Scientist: The target is host factor-I protein from Methanosarcinaceae: MASNGSDQRMQSFIVEHLLGQDVTVYCGGILTFRGNVKACSDGVLTLEITDGRYSHISVKEIITIQPDNS

The starting antibody Fv is: VH: EVQLVQSGAEVKKPGSSVKVSCKASGGTITIYFTSWVRQAPGQGLEWMGGIIIFLERINYAQKFQGRVTITADESTSTAYMELSSLRSEDTAVYYCARLGPGFDLAFASWGQGTLVTVSS VL: NFMLTQPHSVSESPGKTVTISCTRSSGSIGSAYVYWYQQRPGSAPTTVIYRNSNRPSGVPDRFSGSIDSSSNSASLTISGLKTEDEADYYCQSLGTSEISYVFGGGTKLTVL

Backbone model:
């Protein structure tokens, strides 16, 4: 099955620590996404790139995610 | 800024193991990717592996798979790298390095390095 | 995976410009970002370029990075060379769908 403990831990981390923060998300190669964390549910991270534009990233594709500010 | 402070130099015999520590001061390592990079005398940088403690995610370079173990202690903000079955070609300075805000996937902070000498 | 090849050494006079190349052996140079590190003798490396061409705060604008798809390479260019720029320089890229860091062999820059 696609969901595993690693995916659930990533989603919990994002919800508990990163909501509302600007982040950088790395998914391999040059797949680097930056935005503000709006939601993470059902295995999907929602980032706001600019007003009214969003990226939807599958949690299972996330290799790392970090806040952009200290 | 976070400061990464590593354990002191070590002299080891071939066939033994070494464990190097990297303690974060003024910050944490639990949510940032923290890596180990070594540099043999007069040689270049070589990535060994890294960890994000909070995600329980560990990545090892293929060359070191089976000989390197990377662990951490969240309560002390300390990462560890253990290299087993040491050989003379493992003589190197071992650095820990951490990603940081604003540097994306570059290593923003580096420890001072730990010289490990393997000799009989 | 792939290798990143750098010249072993380069030298140039103070005030001049030097370019250090970083050639990727397989796959496109543009398929992953390139990062550059400066390492002065006896010190840990520091980042001078991230994501091909960006400078961290505190790095002088005489340092610049670029990508050239036709030669399958990245370049670090340092203009207005100062004696303090004498160091080893490493390029680095990320390799696979997992985190895997690939470093170039390093270039010793001598400022004569």
């Amino acid at each position: 099955m696609a969901s595993n403990g690693s995916d659930q831990r990533m989603q919990s981390f994002i919800v508990e620590h990163l909501l509302g923060q600007d982040v950088t998300v790395y998914c391999g190669g040059i797949l680097t996404f930056r935005g503000n964390v709006k939601a993470c549910s059902d295995g999907v991270l929602t980032l706001e790139i600019t007003d009214g534009r969003y990226s939807h990233i599958s949690v299972k594709e996330i290799i790392t995610i970090q806040p952009d500010n200290s | 800024e976070v400061q990464l402070v590593q354990s002191g130099a070590e002299v080891k015999k071939p066939g033994s193991s070494v464990k190097v520590s990297c303690k974060a001061s003024g910050g944490t390592i639990t949510i940032y990717f923290t890596s180990w990079v070594r540099q043999a005398p007069g040689q270049g940088l070589e990535w060994m592996g890294g960890i994000i403690i909070f995600l329980e995610r560990i990545n090892y370079a293929q060359k070191f798979q089976g000989r390197v173990t990377i662990t951490a202690d969240e309560s002390t903000s300390t990462a560890y790298m253990e290299l087993s079955s040491l050989r003379s070609e493992d003589t190197a300075v071992y650095y820990c390095a951490r990603l940081g805000p604003g540097f994306d996937l570059a290593f923003a902070s580096w420890g001072q390095g730990t010289l490990v000498t393997v000799s009989s | 995976n792939f290798m990143l090849t750098q010249p072993h050494s380069v030298s140039e006079s103070p005030g001049k410009t030097v370019t250090i190349s970083c050639t990727r052996s397989s796959g496109s140079i543009g398929s992953a970002y390139v990062y550059w590190y400066q390492q002065r003798p006896g010190s840990a490396p520091t980042t001078v370029i991230y994501r091909n061409s960006n400078r961290p705060s505190g790095v002088p604008d005489r340092f610049s990075g670029s990508i050239d798809s036709s030669s399958n390479s990245a370049s670090l260019t340092i203009s207005g060379l100062k004696t303090e720029d004498e160091a080893d320089y490493y390029c680095q890229s990320l390799g696979t769908s997992e985190i895997s860091y690939v470093f170039g062999g390093g270039t010793k820059l001598t400022v004569l």

Numbering runs sequentially along each chain, with HC for heavy and LC for light. How does it sit?

Colleague: All the structures and binding outcomes here are computed rather than measured. HC Phe54 and Leu55 in CDR-H2 cover the target's helix around Phe13, while HC Glu56 forms a salt bridge with target Arg9. HC Leu105 and LC Leu94 meet Tyr26 on a target strand, and LC Tyr33 rests on Ile30 in a target loop.

Scientist: HC Ile31 in CDR-H1 touches target Phe13 and Pro67. Does HC I31L reduce binding?

Colleague: No, predicted binding holds. Leucine keeps target Phe13 and trades Pro67 for His17, apparently an even exchange. The starting design remains the template, the best so far, on which each round builds.

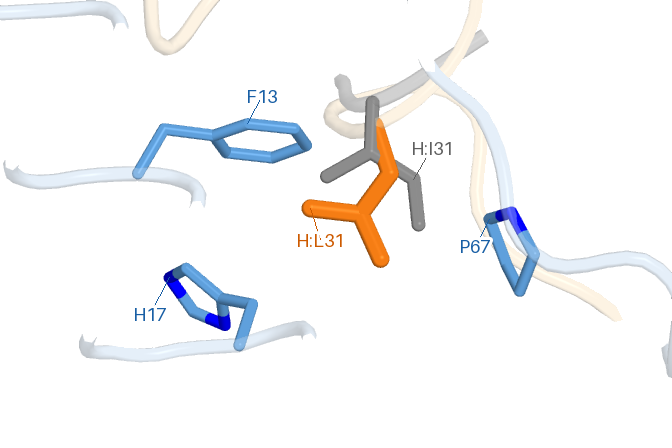
HC I31L, with the old side chain gray, the new one orange, and target Phe13, His17 and Pro67 blue. In every panel, a dashed line is a polar contact in that particular model; the description keeps to bonds found in a majority of the models.

Scientist: HC Arg57 hydrogen-bonds to target Ser6 and the backbone of Ile62 and Ile63, while HC Pro101 meets target Asn69 and Ser70. Is HC I31Y/R57K/P101M worse at binding than the template?

Colleague: Yes, it is predicted to be worse. No reliable pose emerges. Lysine may not reproduce arginine's spread of hydrogen bonds, but any of these swaps could be responsible.

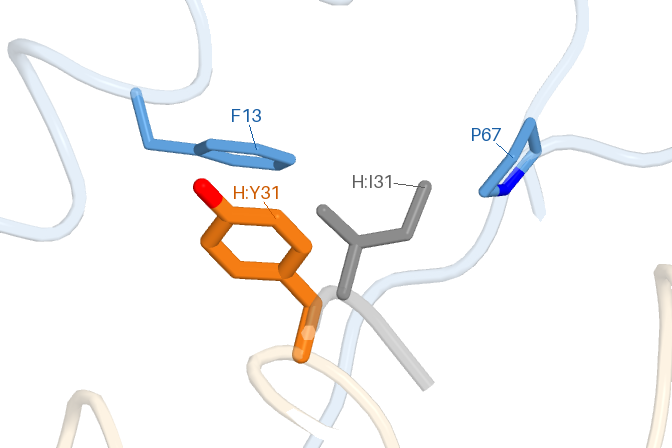
HC I31Y beside target Phe13 and Pro67.

Scientist: HC Tyr32 lies against target Gln66 and Pro67, HC Leu105 against target Tyr26, and LC Thr96 grazes target Gly29. Is HC Y32N/L105W with LC T96Q predicted to strengthen or weaken binding?

Colleague: Predicted to weaken it. Its placement is uncertain, so lost aromatic packing and crowding by tryptophan are only possibilities.

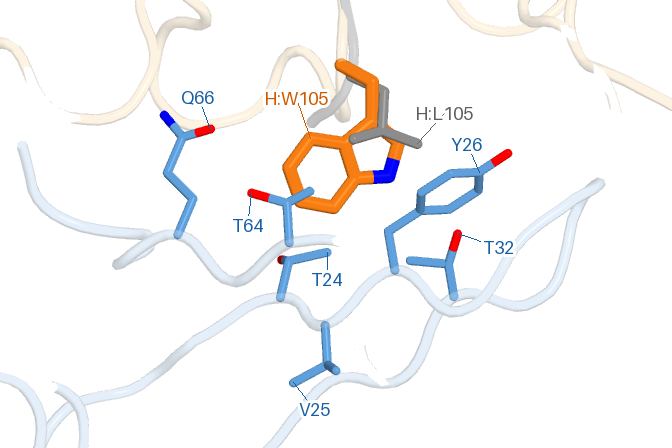
HC L105W near target Tyr26, Thr32 and Thr64.

Scientist: LC Ser31 and Ala32 in CDR-L1 skim target Gly29 and Ile30. In which direction does LC S31F/A32W push binding, alongside HC E56H/L105M at the contacts with target Arg9 and Tyr26?

Colleague: Downward, in the prediction. Without a dependable pose, I cannot separate the added bulk at the loop from the HC changes.

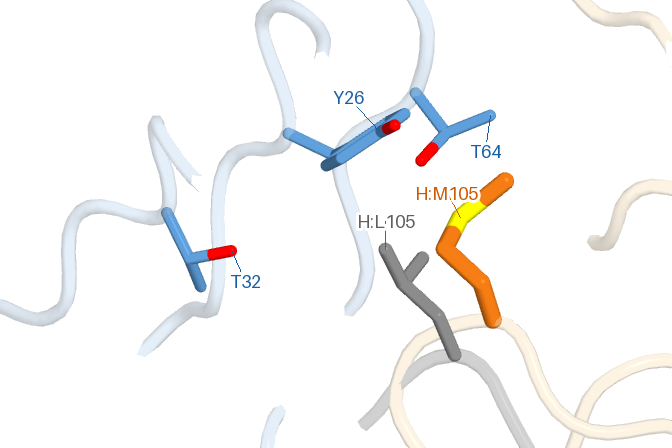
HC L105M near target Tyr26, Thr32 and Thr64.

Scientist: HC Ile52 brushes target Ile63 and Thr64, and HC Phe107 has no lasting contact. Does changing them along with HC Ile31 and Pro101, as HC I31Y/I52F/P101K/F107L, reduce binding?

Colleague: Yes, it reduces predicted binding and leaves the pose unresolved. Both combinations containing HC Tyr31 fare badly, but both also remove HC Pro101, so the cause is open.

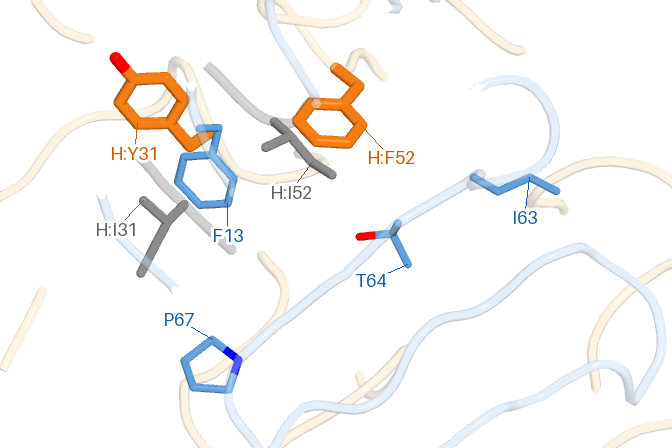
HC I31Y/I52F with target Phe13, Ile63, Thr64 and Pro67.

Scientist: HC Ile53 has no stable contact, and HC Asp104 grazes target Thr24, Arg34 and Gln66. LC Leu94 meets target Tyr26, and LC Glu98 just reaches target Ile63. Is HC I53P/D104H with LC L94R/E98D worse than the template?

Colleague: Yes, far worse by prediction, with no trustworthy pose. A charged arginine may be unwelcome where leucine packs, though that swap is not isolated.

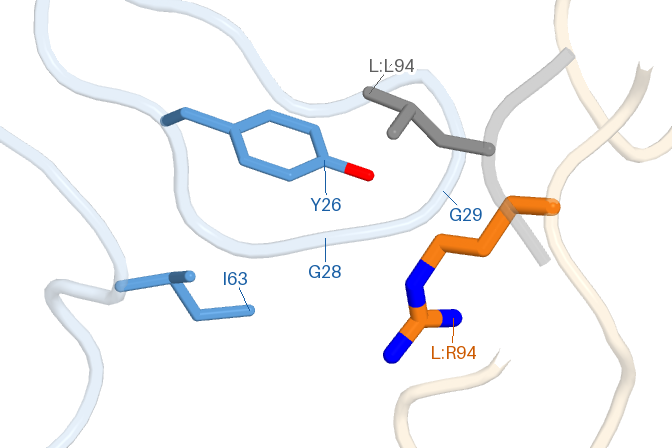
LC L94R near target Tyr26, Gly28, Gly29 and Ile63.

Scientist: LC Arg51 sits near target Arg34, a like charge, and HC Gly102 lacks a steady partner. With HC Glu56 and Leu105 changing too, should HC E56Y/G102N/L105Y plus LC R51Y strengthen or weaken binding?

Colleague: It is predicted to weaken it, and the arrangement is unclear. Any relief from charge repulsion seems to be outweighed.

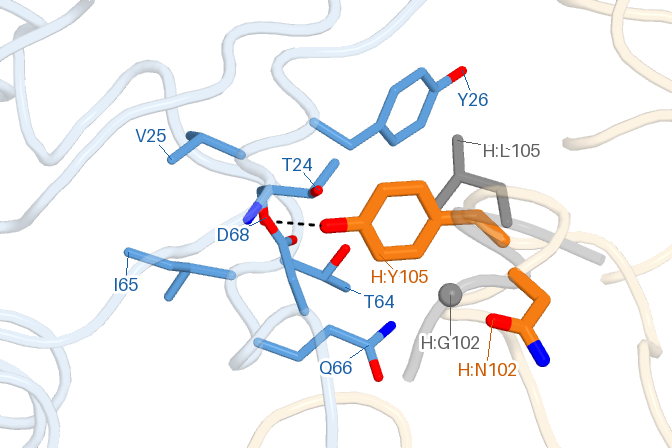
HC G102N/L105Y near target Tyr26, Gln66 and Asp68.

Scientist: In which direction does HC E56Y alone push binding, given glutamate's salt bridge to target Arg9?

Colleague: Nowhere; predicted binding stays put. Tyrosine makes no lasting contact, suggesting the salt bridge is dispensable here, perhaps because water competes for exposed charges. The template keeps glutamate.

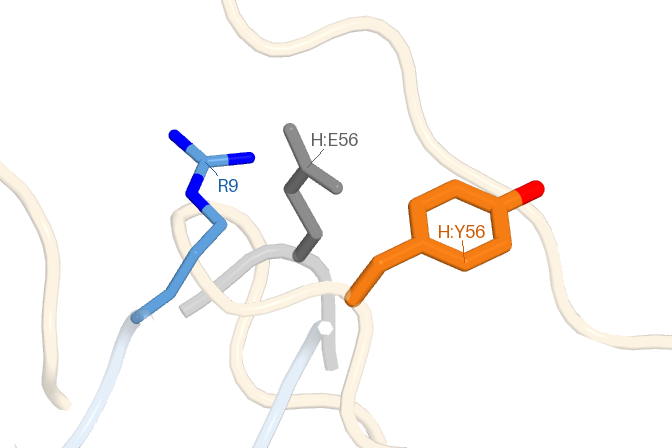
HC E56Y beside target Arg9.

Scientist: Next come HC I31M/R57G/G102R and LC T96Y, altering the packing against target Phe13, the hydrogen bonds around Ile63 and the light touch on Gly29. Does that reduce binding?

Colleague: Yes, modelled binding falls, with no settled pose. Both combinations replacing HC Arg57 lose ground, which hints that its hydrogen bonds matter.

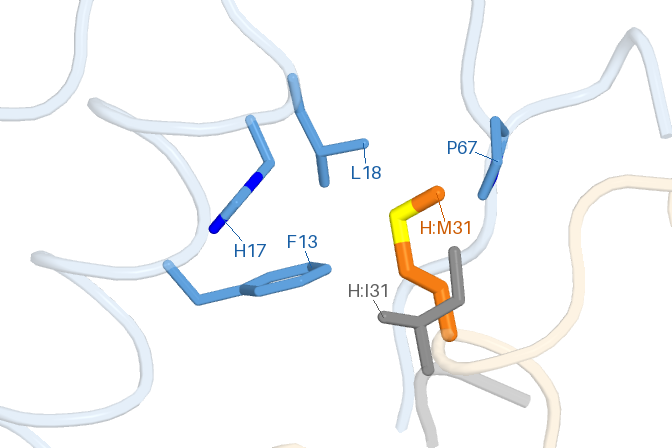
HC I31M with target Phe13, His17, Leu18 and Pro67.

Scientist: LC Tyr33 leans on target Ile30. Is LC Y33M worse than the template?

Colleague: No, it is predicted to be equivalent, and is not kept. Methionine loses that contact, but HC Phe33 gains target Thr64, LC Ile99 gains target Tyr26, and HC Gly102 forms a backbone hydrogen bond with target Asp68. These may compensate.

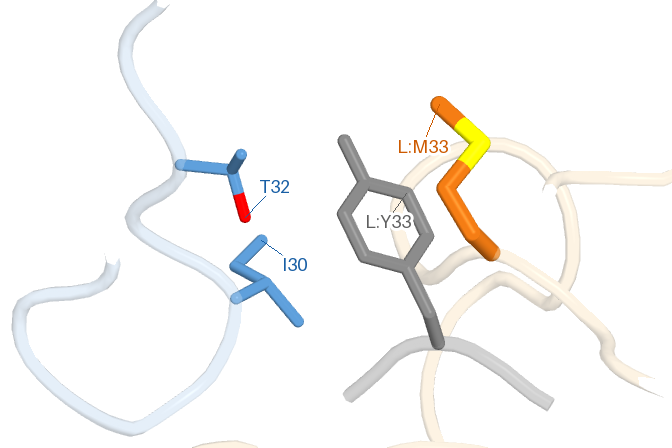
LC Y33M beside target Ile30 and Thr32.

Scientist: HC Ile52 only brushes target Ile63 and Thr64. Is HC I52V predicted to strengthen or weaken binding?

Colleague: Neither; predicted binding stays about the same. The shorter valine loses a marginal contact that probably contributes little. The template is still the starting design.

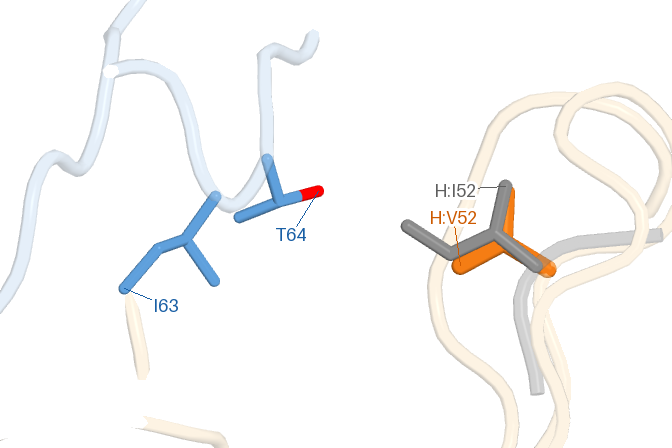
HC I52V near target Ile63 and Thr64.

Scientist: HC Ile31 meets target Phe13 and Pro67, while HC Asp104, LC Ser31 and LC Glu98 make only glancing contacts. In which direction does HC I31L/D104W with LC S31D/E98D push binding?

Colleague: Upward, by prediction, and this becomes the template. HC Leu31 touches target Phe13, His17 and Pro67, and HC Trp104 makes a backbone hydrogen bond to target Gln66. Both LC aspartates stay peripheral. Since HC I31L alone is neutral, tryptophan seating CDR-H3 against the strand is plausible, but unproven.

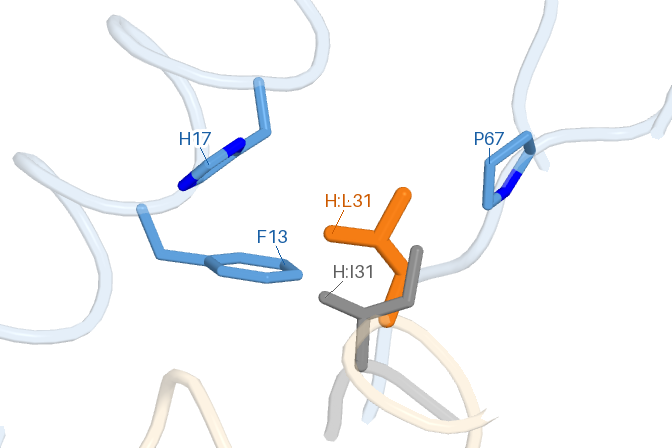
HC I31L with target Phe13, His17 and Pro67.

Scientist: HC Phe54 covers target Phe13 and His17, HC Gly100 has a backbone hydrogen bond to target Gln66, and HC Pro101 lies along target Asp68 to Ser70. Does HC F54D/G100H/P101Y reduce binding?

Colleague: Yes, predicted binding drops sharply, and no credible pose remains. Aspartate probably suits the aromatic patch poorly, and replacing glycine and proline could reshape CDR-H3.

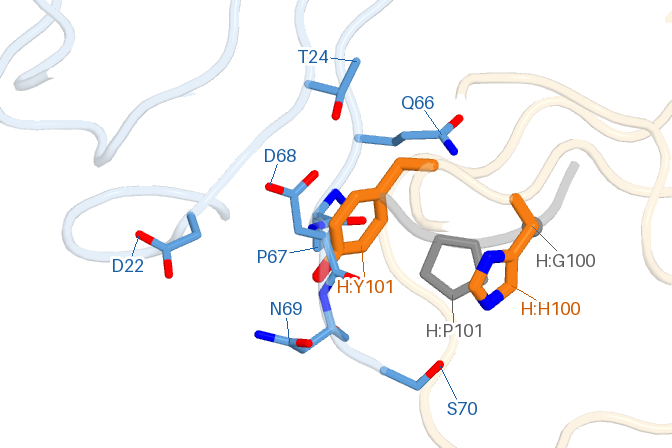
HC G100H/P101Y laid onto the template's pose, near target Gln66, Asp68, Asn69 and Ser70.

Scientist: HC Leu99 presses against target Gln66, LC Ala32 skims target Gly29 and Ile30, and LC Asp98 grazes target Ile63. Is HC L99D with LC A32W/D98E worse than the template?

Colleague: No, it is predicted to be better, and all three swaps carry forward. LC Trp32 rests on target Gly29, where the lack of a side chain may welcome a flat ring. HC Asp99 and LC Glu98 have no steady contacts. The pose also shifts: HC Leu31 leaves target His17 and Pro67 for Met10 and a backbone hydrogen bond to Thr64, and HC Ile29 reaches target Phe13. The gain may reflect that whole rearrangement.

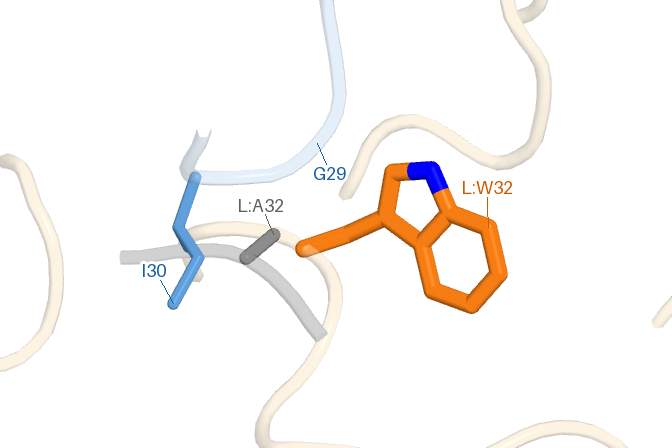
LC A32W beside target Gly29 and Ile30.

Scientist: Now HC Trp104 spans target Thr24, Tyr26, Thr32, Thr64 and Gln66. HC Leu31 meets target Met10 and Phe13, and LC Asp31 brushes target Gly29 and Ile30. Should reverting them, as HC L31I/W104D with LC D31S, strengthen or weaken binding?

Colleague: It is predicted to weaken it. HC Asp104 keeps target Tyr26 and hydrogen-bonds to Thr32, but covers much less of the strands. HC Ile31 exchanges target Met10 for Gln66 and Pro67, and LC Ser31 stays marginal. Losing tryptophan's broad surface is a likely cause, although the swaps come together.

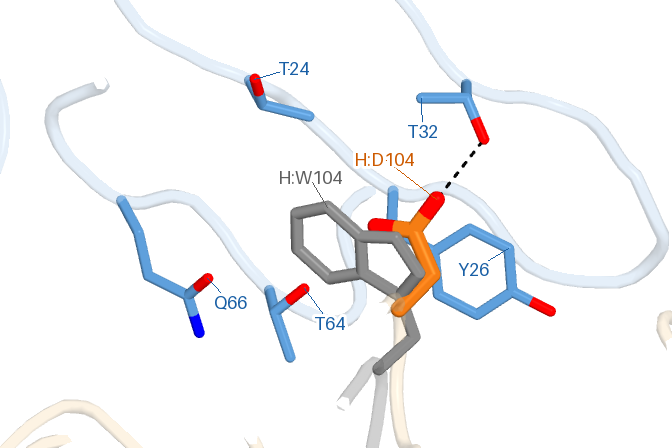
HC W104D with target Thr24, Tyr26, Thr32, Thr64 and Gln66.

Scientist: HC Ile53 in CDR-H2 has no stable target contact. In which direction does HC I53P alone push binding?

Colleague: Upward in the prediction, so it joins the template. Proline makes no steady contact either, so contacts do not explain the gain; it may stiffen the loop carrying HC Phe54 and Leu55. The same swap appears in a much poorer combination on the starting design, so a group's result need not apply to each member.

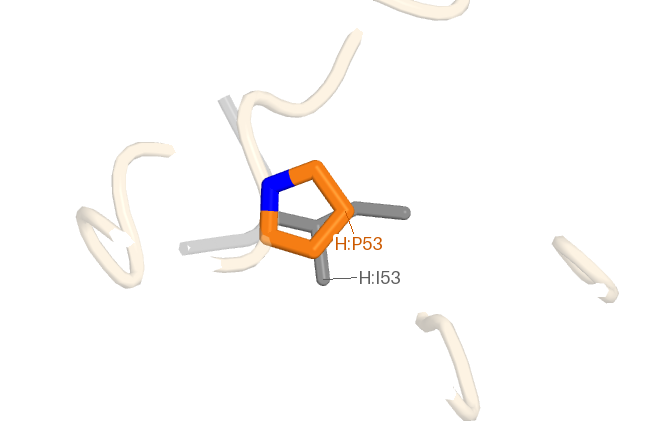
HC I53P, with no target residue close enough to draw.

Scientist: HC Leu55 touches target Arg9 and Met10, HC Asp99 has no regular partner, and LC Gly30 grazes target Ile30. Does HC L55I/D99E with LC G30V reduce binding?

Colleague: Yes, it reduces predicted binding. HC Ile55 keeps both contacts and adds a backbone hydrogen bond to target Arg9, while the other new residues touch only lightly. HC Leu31 loses target Met10 and gains Pro67, perhaps a poorer seating, but the contacts give no clear explanation.

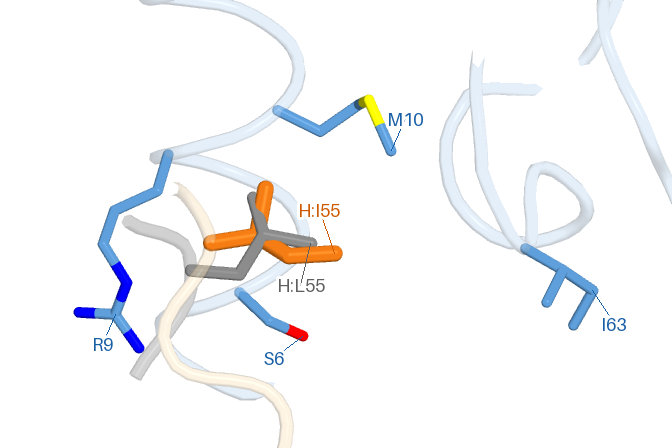
HC L55I near target Ser6, Arg9, Met10 and Ile63.

Scientist: HC Phe54 lies against target Arg9 and Phe13. Is HC F54V worse than the template?

Colleague: Yes, it is predicted to be far worse. Valine keeps target Phe13 but loses Arg9. HC Leu31 also loses target Met10, and LC Asp31 loses a backbone hydrogen bond with target Ile30. A small hydrophobic side chain seems unable to replace the ring, which may steady the whole pose.

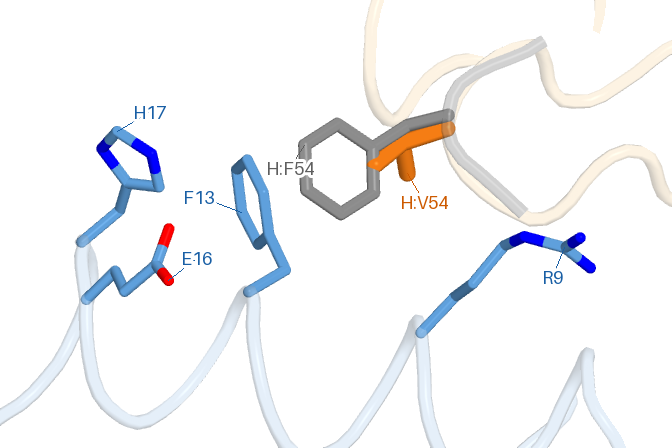
HC F54V with target Arg9, Phe13, Glu16 and His17.

Scientist: Which design comes out best overall?

Colleague: The template carrying HC I31L/I53P/L99D/D104W and LC S31D/A32W. It is predicted to bind far better than the start, with moderate confidence in its interface.

Its sequence is: VH: EVQLVQSGAEVKKPGSSVKVSCKASGGTITLYFTSWVRQAPGQGLEWMGGIIPFLERINYAQKFQGRVTITADESTSTAYMELSSLRSEDTAVYYCARDGPGFWLAFASWGQGTLVTVSS VL: NFMLTQPHSVSESPGKTVTISCTRSSGSIGDWYVYWYQQRPGSAPTTVIYRNSNRPSGVPDRFSGSIDSSSNSASLTISGLKTEDEADYYCQSLGTSEISYVFGGGTKLTVL

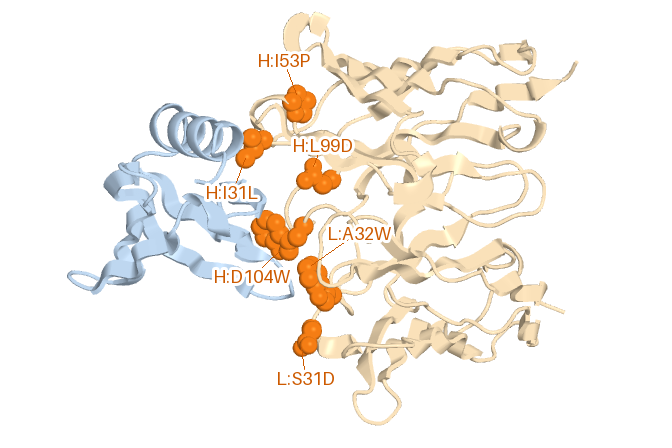
The final complex, with the target pale blue, the binder pale orange, and side chains that differ from the start as orange spheres.

Scientist: So what does this target want from a binder?

Colleague: The predictions favor hydrophobic cover for the target's helix at Arg9, Met10 and Phe13, supplied by an aromatic HC Phe54 with HC Leu31 and Leu55. On the strands, they favor a broad ring at HC Trp104, backbone hydrogen bonds from CDR-H3 to target Gln66, and HC Arg57 bonding to the backbone of target Ile63. Aromatic LC Trp32 and Tyr33 cover the target loop from Gly28 to Ile30, and HC Pro53 helps without steady contact.

Single swaps support HC Phe54 and Pro53 most directly, while HC Glu56 and LC Tyr33 look replaceable in the starting design; the other preferences rest on combined swaps. The predictions argue against shrinking HC Phe54 and, less certainly, against putting a charge there or at LC Leu94, replacing HC Arg57 or Pro101, or giving up HC Trp104.